# A minibinder against a helical surface of Boletales carbonic anhydrase

The binder covers a helical patch of carbonic anhydrase from Boletales, where a valine and a tyrosine lie between a cluster of glutamates and several basic side chains. All structures and binding effects described here are computed and, however plausible, have not been measured.

Target sequence: MVDFVKANNTFVSQHSEKMHEVSKLGPPPSEHLIVLTCMDARLNPFKFLGLNEGEAHVIRNGGGYAKDALNSIILSQQFLQTRSIAVIHHTDCGMTHFTVPELRHKILETHVGKLSPDKASQVKKEYVELEERQAFRPFKDVDESVKEDVQFLKVNPMVKSEEGSITGWVYETESGKIRRVV

Starting binder sequence: MSRAHRELLKFAERHLNEDGAETALDYADKAVRTKSARTARILEIYLAVSGYPPEENPEVEKIRRVLLEEVAQ

A model of the two together, with the target as the first chain:
């Protein structure tokens, strides 16, 4: 198990000079950039994009899914001066390993069948809202999932999109390389 | 009462507890009252997560079809 206090003490002792410089930064990211990518533990977007503290907002969720990140994107653009968005999905993503019916079945099996009636009722009511608004988006083709999410952002009137400001990429999990898709 | 309500009531009395029946009927009634395909899909998902997906339950498939017809009127 990770000892957060011990790890943080080591971090502070090793980075005190850098943190002095970081303390001078304000909240708006200097590259005016949002990176939206998957929460997969094998991805370290600061490393594979060469980003330092203060340079970009990095938003992470299941699959790098733009619909699930929309509120953060709006706040970033409206209040924190971001203009460009890089949507980065990746190969061997966990979102390729199931379908919505499989998730629904797992919710029924794991939670609804094992809870008191009141709690089972609450779980069912909350789950139907999530599925109906497409809170979970499994996909089969990573290039198409990127294209869909870039298009979603481009056509959404609450998202600022100048020509060329929203780009789509695939991170090849096995090599660490990124490739442009849109 | 809509046709969807009557069909769903028959199903719910046999297969759902009191809370599940009340919830399902509320979704059906709201879907018809507001002409909401979204609410009709919510009912479909609710029955599926309750153990009764339409692809495995002809009665549920009938309810789904009847409800969508009424919503589309």
């Amino acid at each position: 198990m990770v000892d957060f206090v011990k790890a943080n003490n080591t971090f502070v002792s090793q980075h005190s000079e850098k943190m002095h410089e970081v303390s001078k930064l304000g909240p708006p990211p200097s590259e005016h950039l949002i990176v939206l990518t998957c929460m997969d533990a094998r991805l370290n977007p600061f490393k594979f994009l060469g980003l330092n503290e203060g340079e970009a907002h990095v938003i992470r969720n299941g699959g790098g899914y733009a619909k699930d990140a929309l509120n953060s994107i709006i706040l970033s653009q409206q209040f924190l001066q971001t203009r460009s968005i890089a949507v980065i999905h990746h190969t061997d993503c966990g979102m390729t390993h199931f379908t919505v019916p499989e998730l629904r079945h797992k919710i029924l099996e794991t939670h609804v069948g094992k809870l008191s009636p009141d709690k089972a009722s609450q779980v069912k009511k909350e789950y139907v809202e999530l599925e109906e608004r497409q809170a979970f988006r499994p996909f089969k083709d990573v290039d198409e999932s990127v294209k869909e999410d870039v298009q979603f952002l481009k056509v959404n009137p609450m998202v600022k999109s100048e020509e060329g400001s929203i780009t789509g990429w695939v991170y090849e999990t096995e090599s660490g390389k990124i490739r442009r898709v849109v | 009462m809509s046709r969807a309500h009557r069909e769903l009531l028959k199903f719910a009395e046999r297969h759902l507890n009191e809370d599940g029946a009340e919830t399902a009927l509320d979704y059906a009634d709201k879907a018809v009252r507001t002409k909401s395909a979204r609410t009709a899909r919510i009912l479909e998902i609710y029955l599926a997560v309750s153990g009764y997906p339409p692809e495995e339950n002809p009665e549920v498939e009938k309810i789904r079809r009847v409800l969508l017809e009424e919503v589309a009127q």

The 73-residue binder meets this patch mainly through helix 3, with support from helix 2. Residues numbered above 100 belong to the target. Each round makes replacements in the parent sequence, the best design up to that point, and they carry forward only if the variant outranks it.

## Helix 3 and the glutamate cluster

Round 1 makes R38N, Y46W and S50D in helix 3. Arg38 forms salt bridges with target Glu129 and Glu132, Tyr46 rests against Lys124 and Val128, and Ser50 hydrogen-bonds to Lys124. With these replacements, predicted binding is sharply down from the parent sequence. No reliable bound arrangement emerges. Lost charge pairing or the bulk of tryptophan could be responsible.

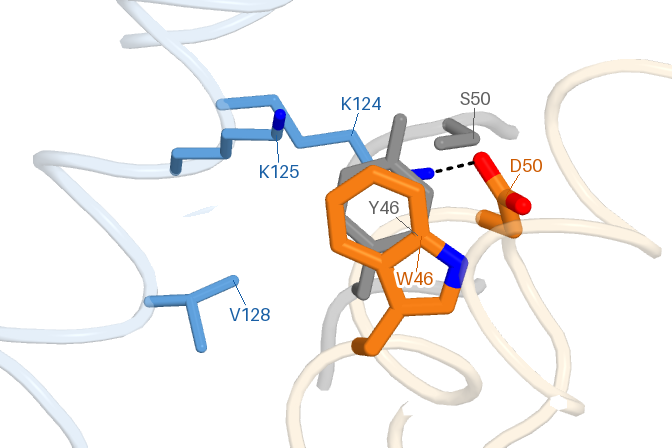
Y46W and S50D near target Lys124, Lys125 and Val128, with old side chains gray, new ones orange and target residues blue. Each close-up shows one of several predicted models, with close polar atoms joined by dashes; the text follows the consensus of the predictions, so the two can differ.

Round 2 combines I42K, I45R and S50Y. Ile42 touches target Val128 and Glu132, Ile45 lies across Tyr127, Val128, Glu131 and Glu132, and Ser50 bonds to Lys124. The binding outlook is likely strongly negative. The variant cannot be placed with confidence, perhaps because Arg45 brings a charge onto the nonpolar center of the patch.

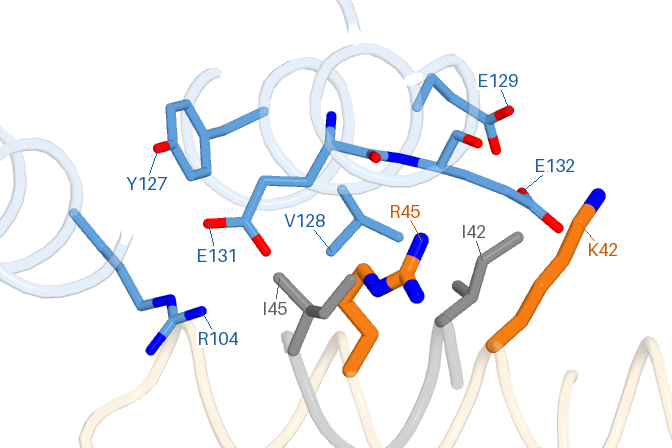
I45R and I42K with target Arg104, Tyr127, Val128, Glu129, Glu131 and Glu132.

Round 3 joins I42K with Y46F and E70D. Ile42 and Tyr46 both contact target Val128, while Glu70 in helix 4 has no steady partner. What the set produces is tighter predicted binding, and it becomes the parent sequence. Lys42 keeps the contacts with Val128 and Glu132 and forms a salt bridge to Glu129 as Arg38 loses its own. Phe46 retains tyrosine's packing, and Asp70 stays unengaged. Lysine plausibly suits this border, offering a hydrocarbon stem to valine and a charged tip to glutamate, although its effect is not isolated.

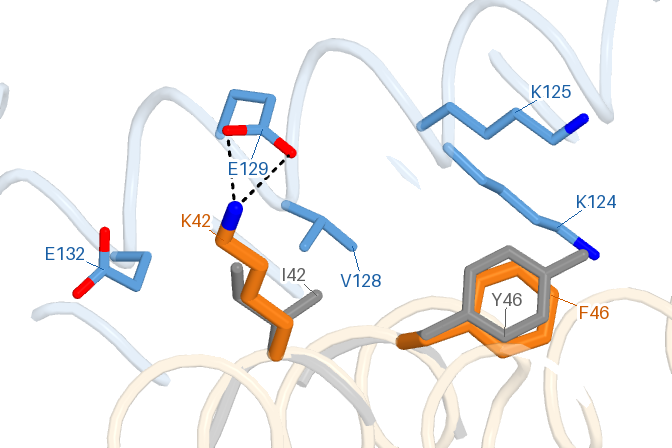
I42K and Y46F with target Lys124, Lys125, Val128, Glu129 and Glu132.

## The surface around target Arg104 and Tyr127

Round 4 makes Y27I, R38K and V49Y. Tyr27 in helix 2 grazes target Lys125, Val128 and Glu129. In helix 3, Arg38 pairs with Glu132, and Val49 sits against Arg104, Lys124 and Tyr127. The combination is likely very detrimental relative to the parent sequence. Its contacts are uncertain, but tyrosine may be too large for the space valine fills.

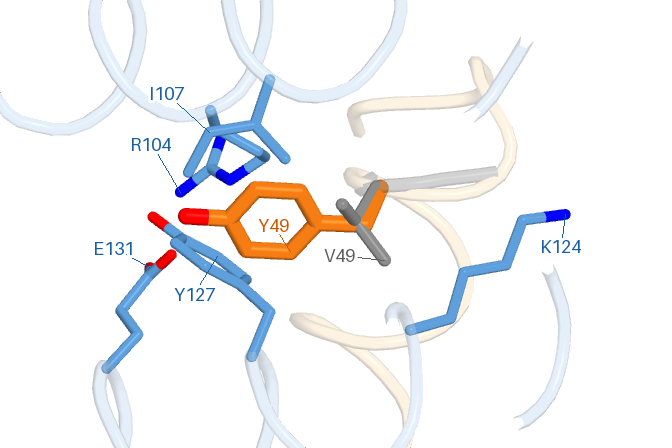
V49Y, overlaid on the parent pose, with target Arg104, Ile107, Lys124, Tyr127 and Glu131.

Round 5 tests A48L, V49L and P53E. Ala48 and Val49 both lean on target Arg104, which the loop residue Pro53 only brushes. Introducing the three decreases predicted affinity. Both leucines keep their predecessors' partners and Glu53 hydrogen-bonds to His105, but binder Arg41 now lies near Arg104. Crowding or repulsion between the arginines may outweigh the new bond.

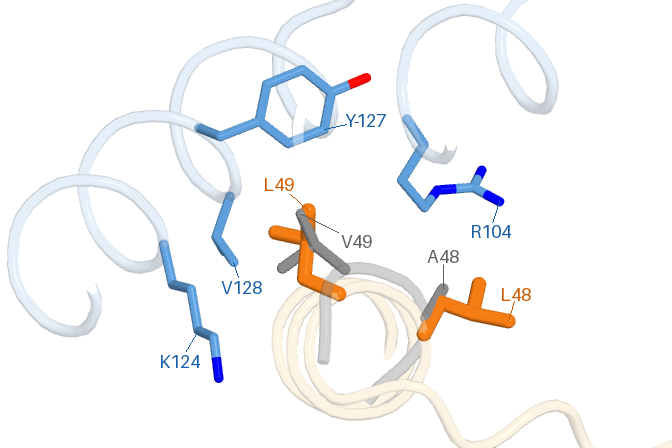
V49L and A48L with target Arg104, Lys124, Tyr127 and Val128.

Round 6 makes Y27M, V49W and S50L. Val49 contacts target Arg104, Lys124 and Tyr127, whereas Tyr27 and Ser50 touch the target only lightly in this parent. Given these replacements, binding is expected to be greatly diminished. Trp49 reaches Ile107, Leu108 and Val128 and bonds to Glu131, but Ile45 loses Tyr127. Met27 has no steady partner, and Leu50 skims Lys124. The large ring seems to gain contacts at a neighbor's expense.

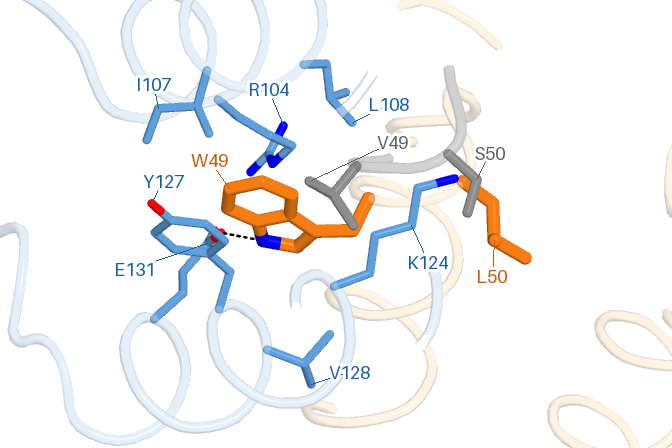
V49W and S50L with target Arg104, Ile107, Leu108, Lys124, Tyr127, Val128 and Glu131.

Round 7 brings Y27L, A37E and A48G. Tyr27 is peripheral, Ala37 in helix 3 has no steady contact, and Ala48 rests on target Arg104. With this set on the binder, predicted binding is far down. Leu27 and Glu37 find no partner, Gly48 only grazes Arg104 and Leu108, and binder Arg41 approaches Arg104. Glycine probably sacrifices both packing and helix stability.

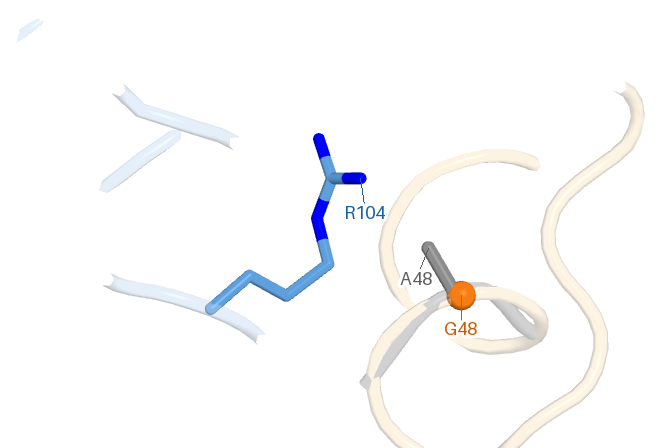
A48G beside target Arg104.

Round 8 introduces I45W, V49R and G51W. Ile45 and Val49 share target Tyr127, and Gly51 in the loop brushes Leu108. The predicted outlook for binding is strongly negative. No dependable complex results. Two tryptophans may be hard to accommodate, and Arg49 would bring positive charge near Arg104 and Lys124.

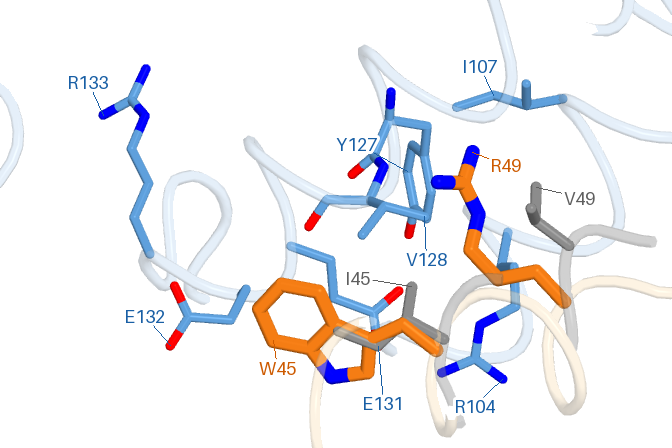
V49R and I45W, overlaid on the parent pose, with target residues including Arg104, Tyr127, Val128 and Glu131.

Round 9 changes only the pair that shares target Tyr127, through I45R and V49L. What they produce is much weaker predicted binding, with no trustworthy placement. V49L accompanies a smaller loss in round 5, so suspicion falls on Arg45, whose charge may suit this site poorly despite the nearby glutamates.

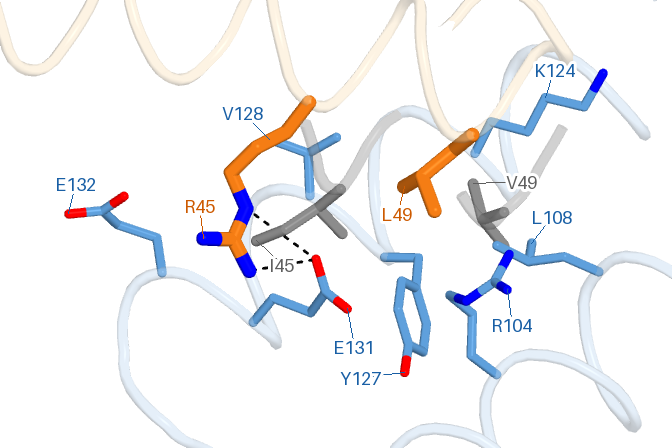
V49L and I45R with target residues including Arg104, Tyr127, Val128, Glu131 and Glu132.

## The periphery and the contacts around target Val128

Round 10 makes D26E in helix 2 and D70A in helix 4, where neither aspartate steadily contacts the target. The pair is likely about neutral for binding, and the parent sequence stays. The new residues also lack partners, which probably accounts for the similar result.

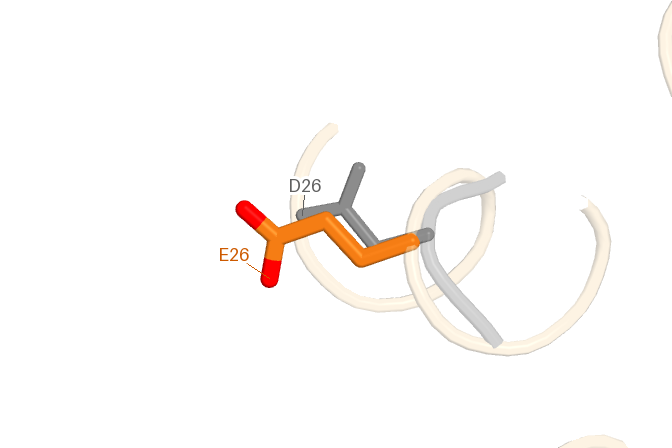
D26E, with no target residue close enough to be drawn.

Round 11 combines R41Y, F46I and E55F. Arg41 in helix 3 pairs with target Glu132, Phe46 covers Lys124 and Val128, and the loop residue Glu55 skims Pro101 and Arg104. Introducing them greatly decreases modelled affinity. The bound geometry is unresolved, but losing a salt bridge and a broad aromatic contact could each contribute.

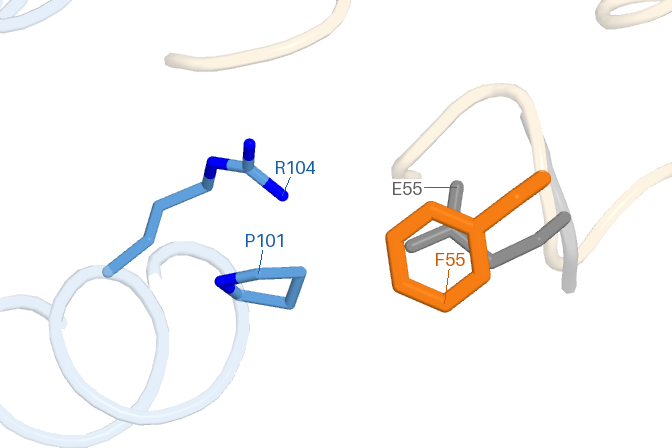
E55F, overlaid on the parent pose, with target Pro101 and Arg104.

Round 12 makes Y27F, F46Y and V49Y. Tyr27 brushes target Val128, Phe46 lies against it, and Val49 meets Arg104, Lys124 and Tyr127. Given this set, binding is expected to be much diminished. Phe27 remains marginal and Tyr46 keeps the ring's contacts. Tyr49 adds Ile107 and a hydrogen bond to Glu131, while Ile45 loses Tyr127 and Glu132. As in round 6, a large ring at binder position 49 appears to disturb Ile45.

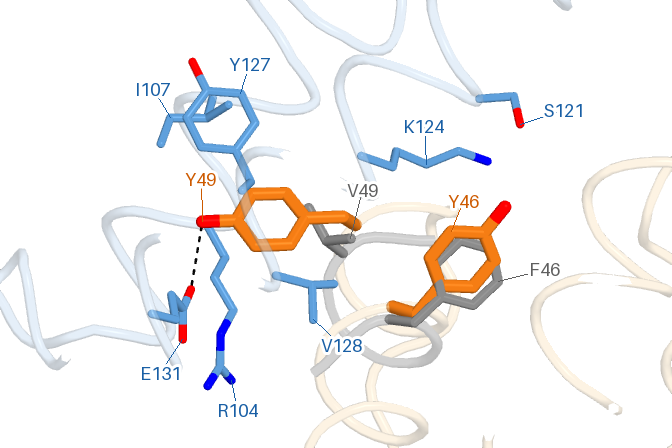
V49Y and F46Y with target Arg104, Ile107, Ser121, Lys124, Tyr127, Val128 and Glu131.

Round 13 tests T23Q, S50G and P53E. Thr23 in helix 2 rests on target Lys125, Ser50 grazes Leu108 and Lys124, and Pro53 brushes Arg104. With these in place, predicted binding is down from the parent sequence. Glu53 forms a salt bridge with Arg104 and Val49 gains Leu108, but Gln23 scarcely reaches Lys125, Gly50 has no partner, and Phe46 loses Lys124. Looser packing on the two lysines may outweigh the gains.

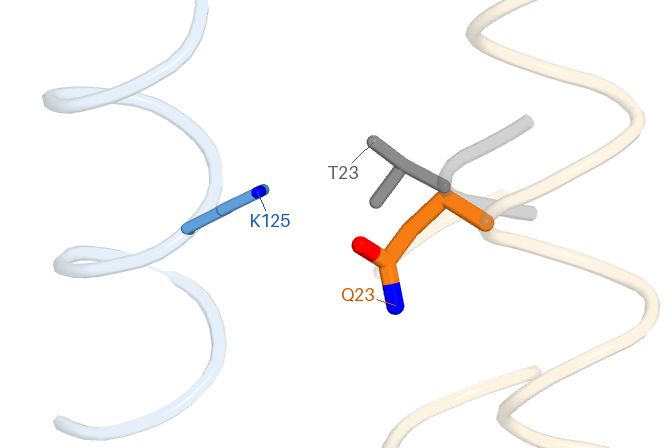
T23Q beside target Lys125.

Round 14 pairs F46Y with S50Q. Phe46 lies against target Lys124 and Val128, and Ser50 lightly touches Leu108 and Lys124. The binding outlook is likely positive, and both replacements enter the parent sequence. Tyr46 rests on Val128 and Gln50 only grazes Lys124, so the contacts do not explain the gain. The result does suggest that Tyr46 is not the main liability in round 12.

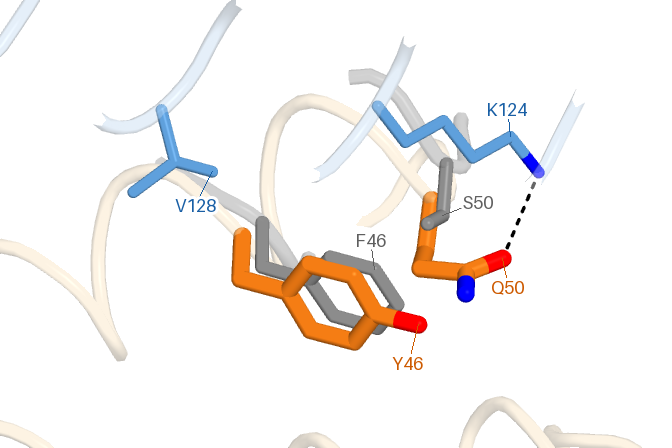
F46Y and S50Q with target Lys124 and Val128.

Round 15 makes Y27M, K42L and A48L. Tyr27 is peripheral, Lys42 pairs with target Glu129 while touching Val128 and Glu132, and Ala48 meets Arg104. What these produce is far weaker predicted binding, without a credible bound arrangement. Leucine cannot supply lysine's salt bridge, a plausible cost, although the other two replacements also appear in earlier losses.

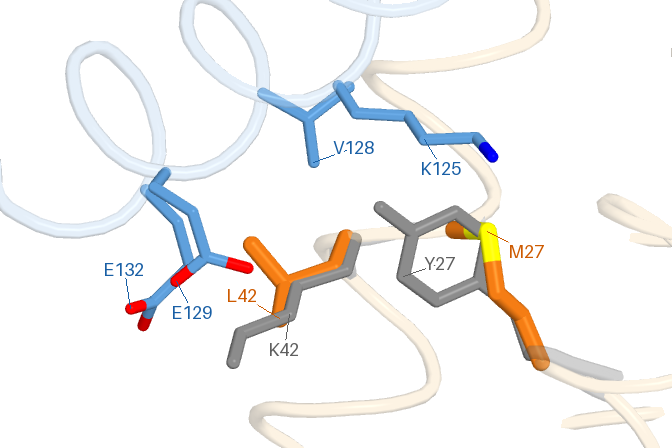
K42L and Y27M, overlaid on the parent pose, with target Lys125, Val128, Glu129 and Glu132.

## Helix 2 and the surface around target Ser121

Round 16 introduces G20D, Q50S and V66I. Gly20 in helix 2 and Val66 in helix 4 have no steady contacts, and Gln50 skims target Lys124. The set is likely beneficial for binding and becomes the parent sequence. Asp20 forms a salt bridge with Lys124, Ser50 hydrogen-bonds to the same lysine, and Ile66 stays unengaged. Thr23 takes over from Asp19 in bonding to Ser121, while Asp19 settles against Pro117 and Asp118. Holding Lys124 from two helices may explain the gain, though no replacement is tested alone.

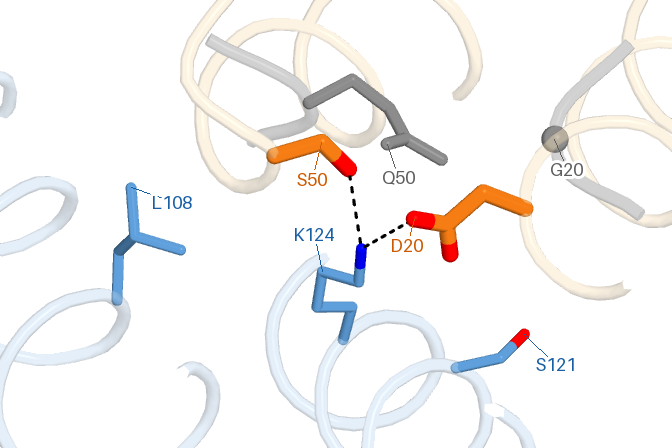
Q50S and G20D with target Leu108, Ser121 and Lys124.

Round 17 combines T23I, Y27F and A37L. Thr23 bonds to target Ser121 and rests on Lys125, Tyr27 grazes Lys125, Val128 and Glu129, and Ala37 has no partner. Introducing the three lowers predicted affinity. Ile23 keeps Lys125 but lacks the bonding hydroxyl, Phe27 brushes only Val128, and Leu37 makes no steady contact. Asp20 picks up Ser121 and Asp19 loses Pro117, suggesting that helix 2 sits less favorably.

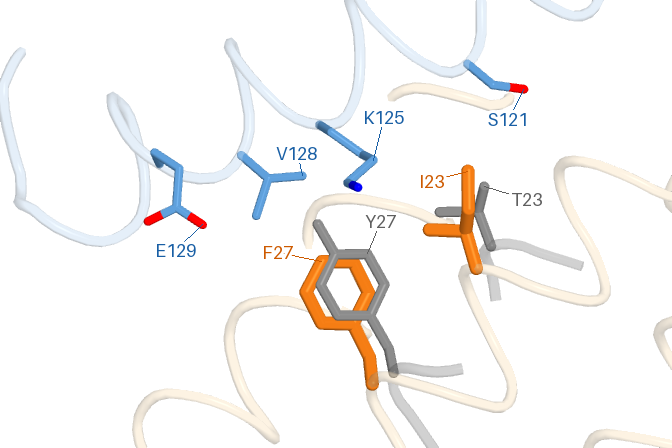
T23I and Y27F with target Ser121, Lys125, Val128 and Glu129.

Round 18 makes N17M, Y46L and V49L. The loop residue Asn17 skims target Pro117. Tyr46 now bonds to Ser121 and covers Lys124, Lys125 and Val128, while Val49 meets Arg104, Lys124 and Tyr127. Given these replacements, binding is expected to be severely diminished. The new contacts cannot be assigned, but leucine offers neither tyrosine's ring nor its hydroxyl, which probably contributes.

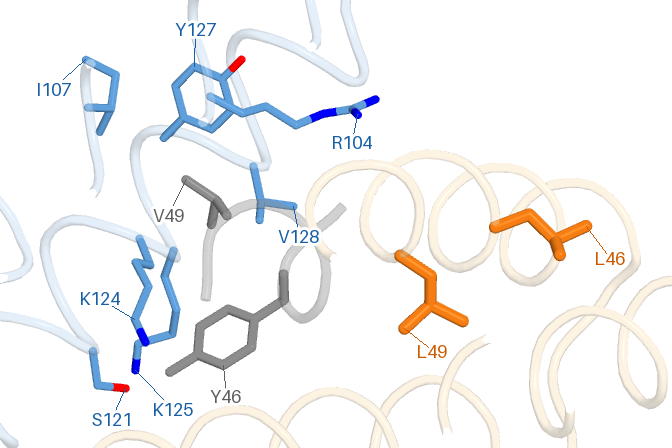
Y46L and V49L, overlaid on the parent pose, with target residues including Ser121, Lys124, Lys125, Tyr127 and Val128.

## The interface as a whole

The best design is the variant from round 16: MSRAHRELLKFAERHLNEDDAETALDYADKAVRTKSARTARKLEIYLAVSGYPPEENPEVEKIRRILLEDVAQ

It differs from the start by G20D, I42K, V66I and E70D. It is predicted to bind far better, and its interface is modelled with confidence.

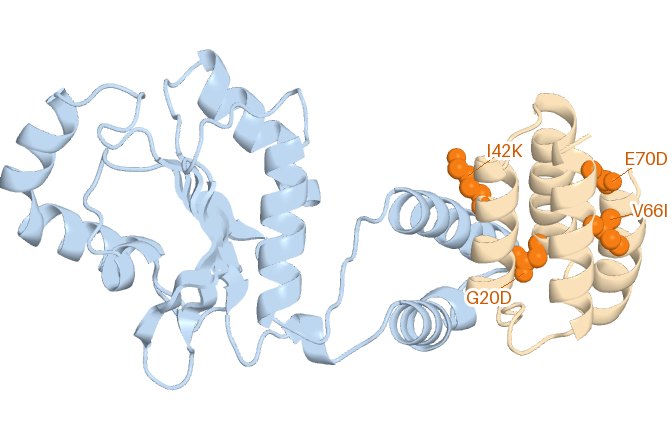
The whole final complex, with the target pale blue, the binder pale orange and side chains that differ from the start as orange spheres.

The predictions favor a closely fitted nonpolar center on helix 3: Ile45 over target Tyr127 and Val128, small Ala48 against Arg104, and compact Val49 among Arg104, Lys124 and Tyr127. At binder position 46 they favor phenylalanine or tyrosine on Val128, with tyrosine also able to bond to Ser121.

Around that center they favor complementary polar groups. Binder Arg38, Arg41 and Lys42 pair with target Glu132, Glu131 and Glu129, respectively, and the nearness of Arg41 to Arg104 appears tolerable. On the other side, binder Asp20 and Ser50 hold Lys124, Thr23 engages Ser121 and Lys125, and Asp19 rests against Pro117 and Asp118.

Because replacements come in groups, the cautions are inferences. The predictions disfavor arginine or tryptophan at binder position 45, larger residues at 49, glycine or leucine at 48, aliphatic residues or tryptophan at 46, and removal of the positive charges facing the glutamates. They favor adding polar partners at the rim while leaving the central packing intact.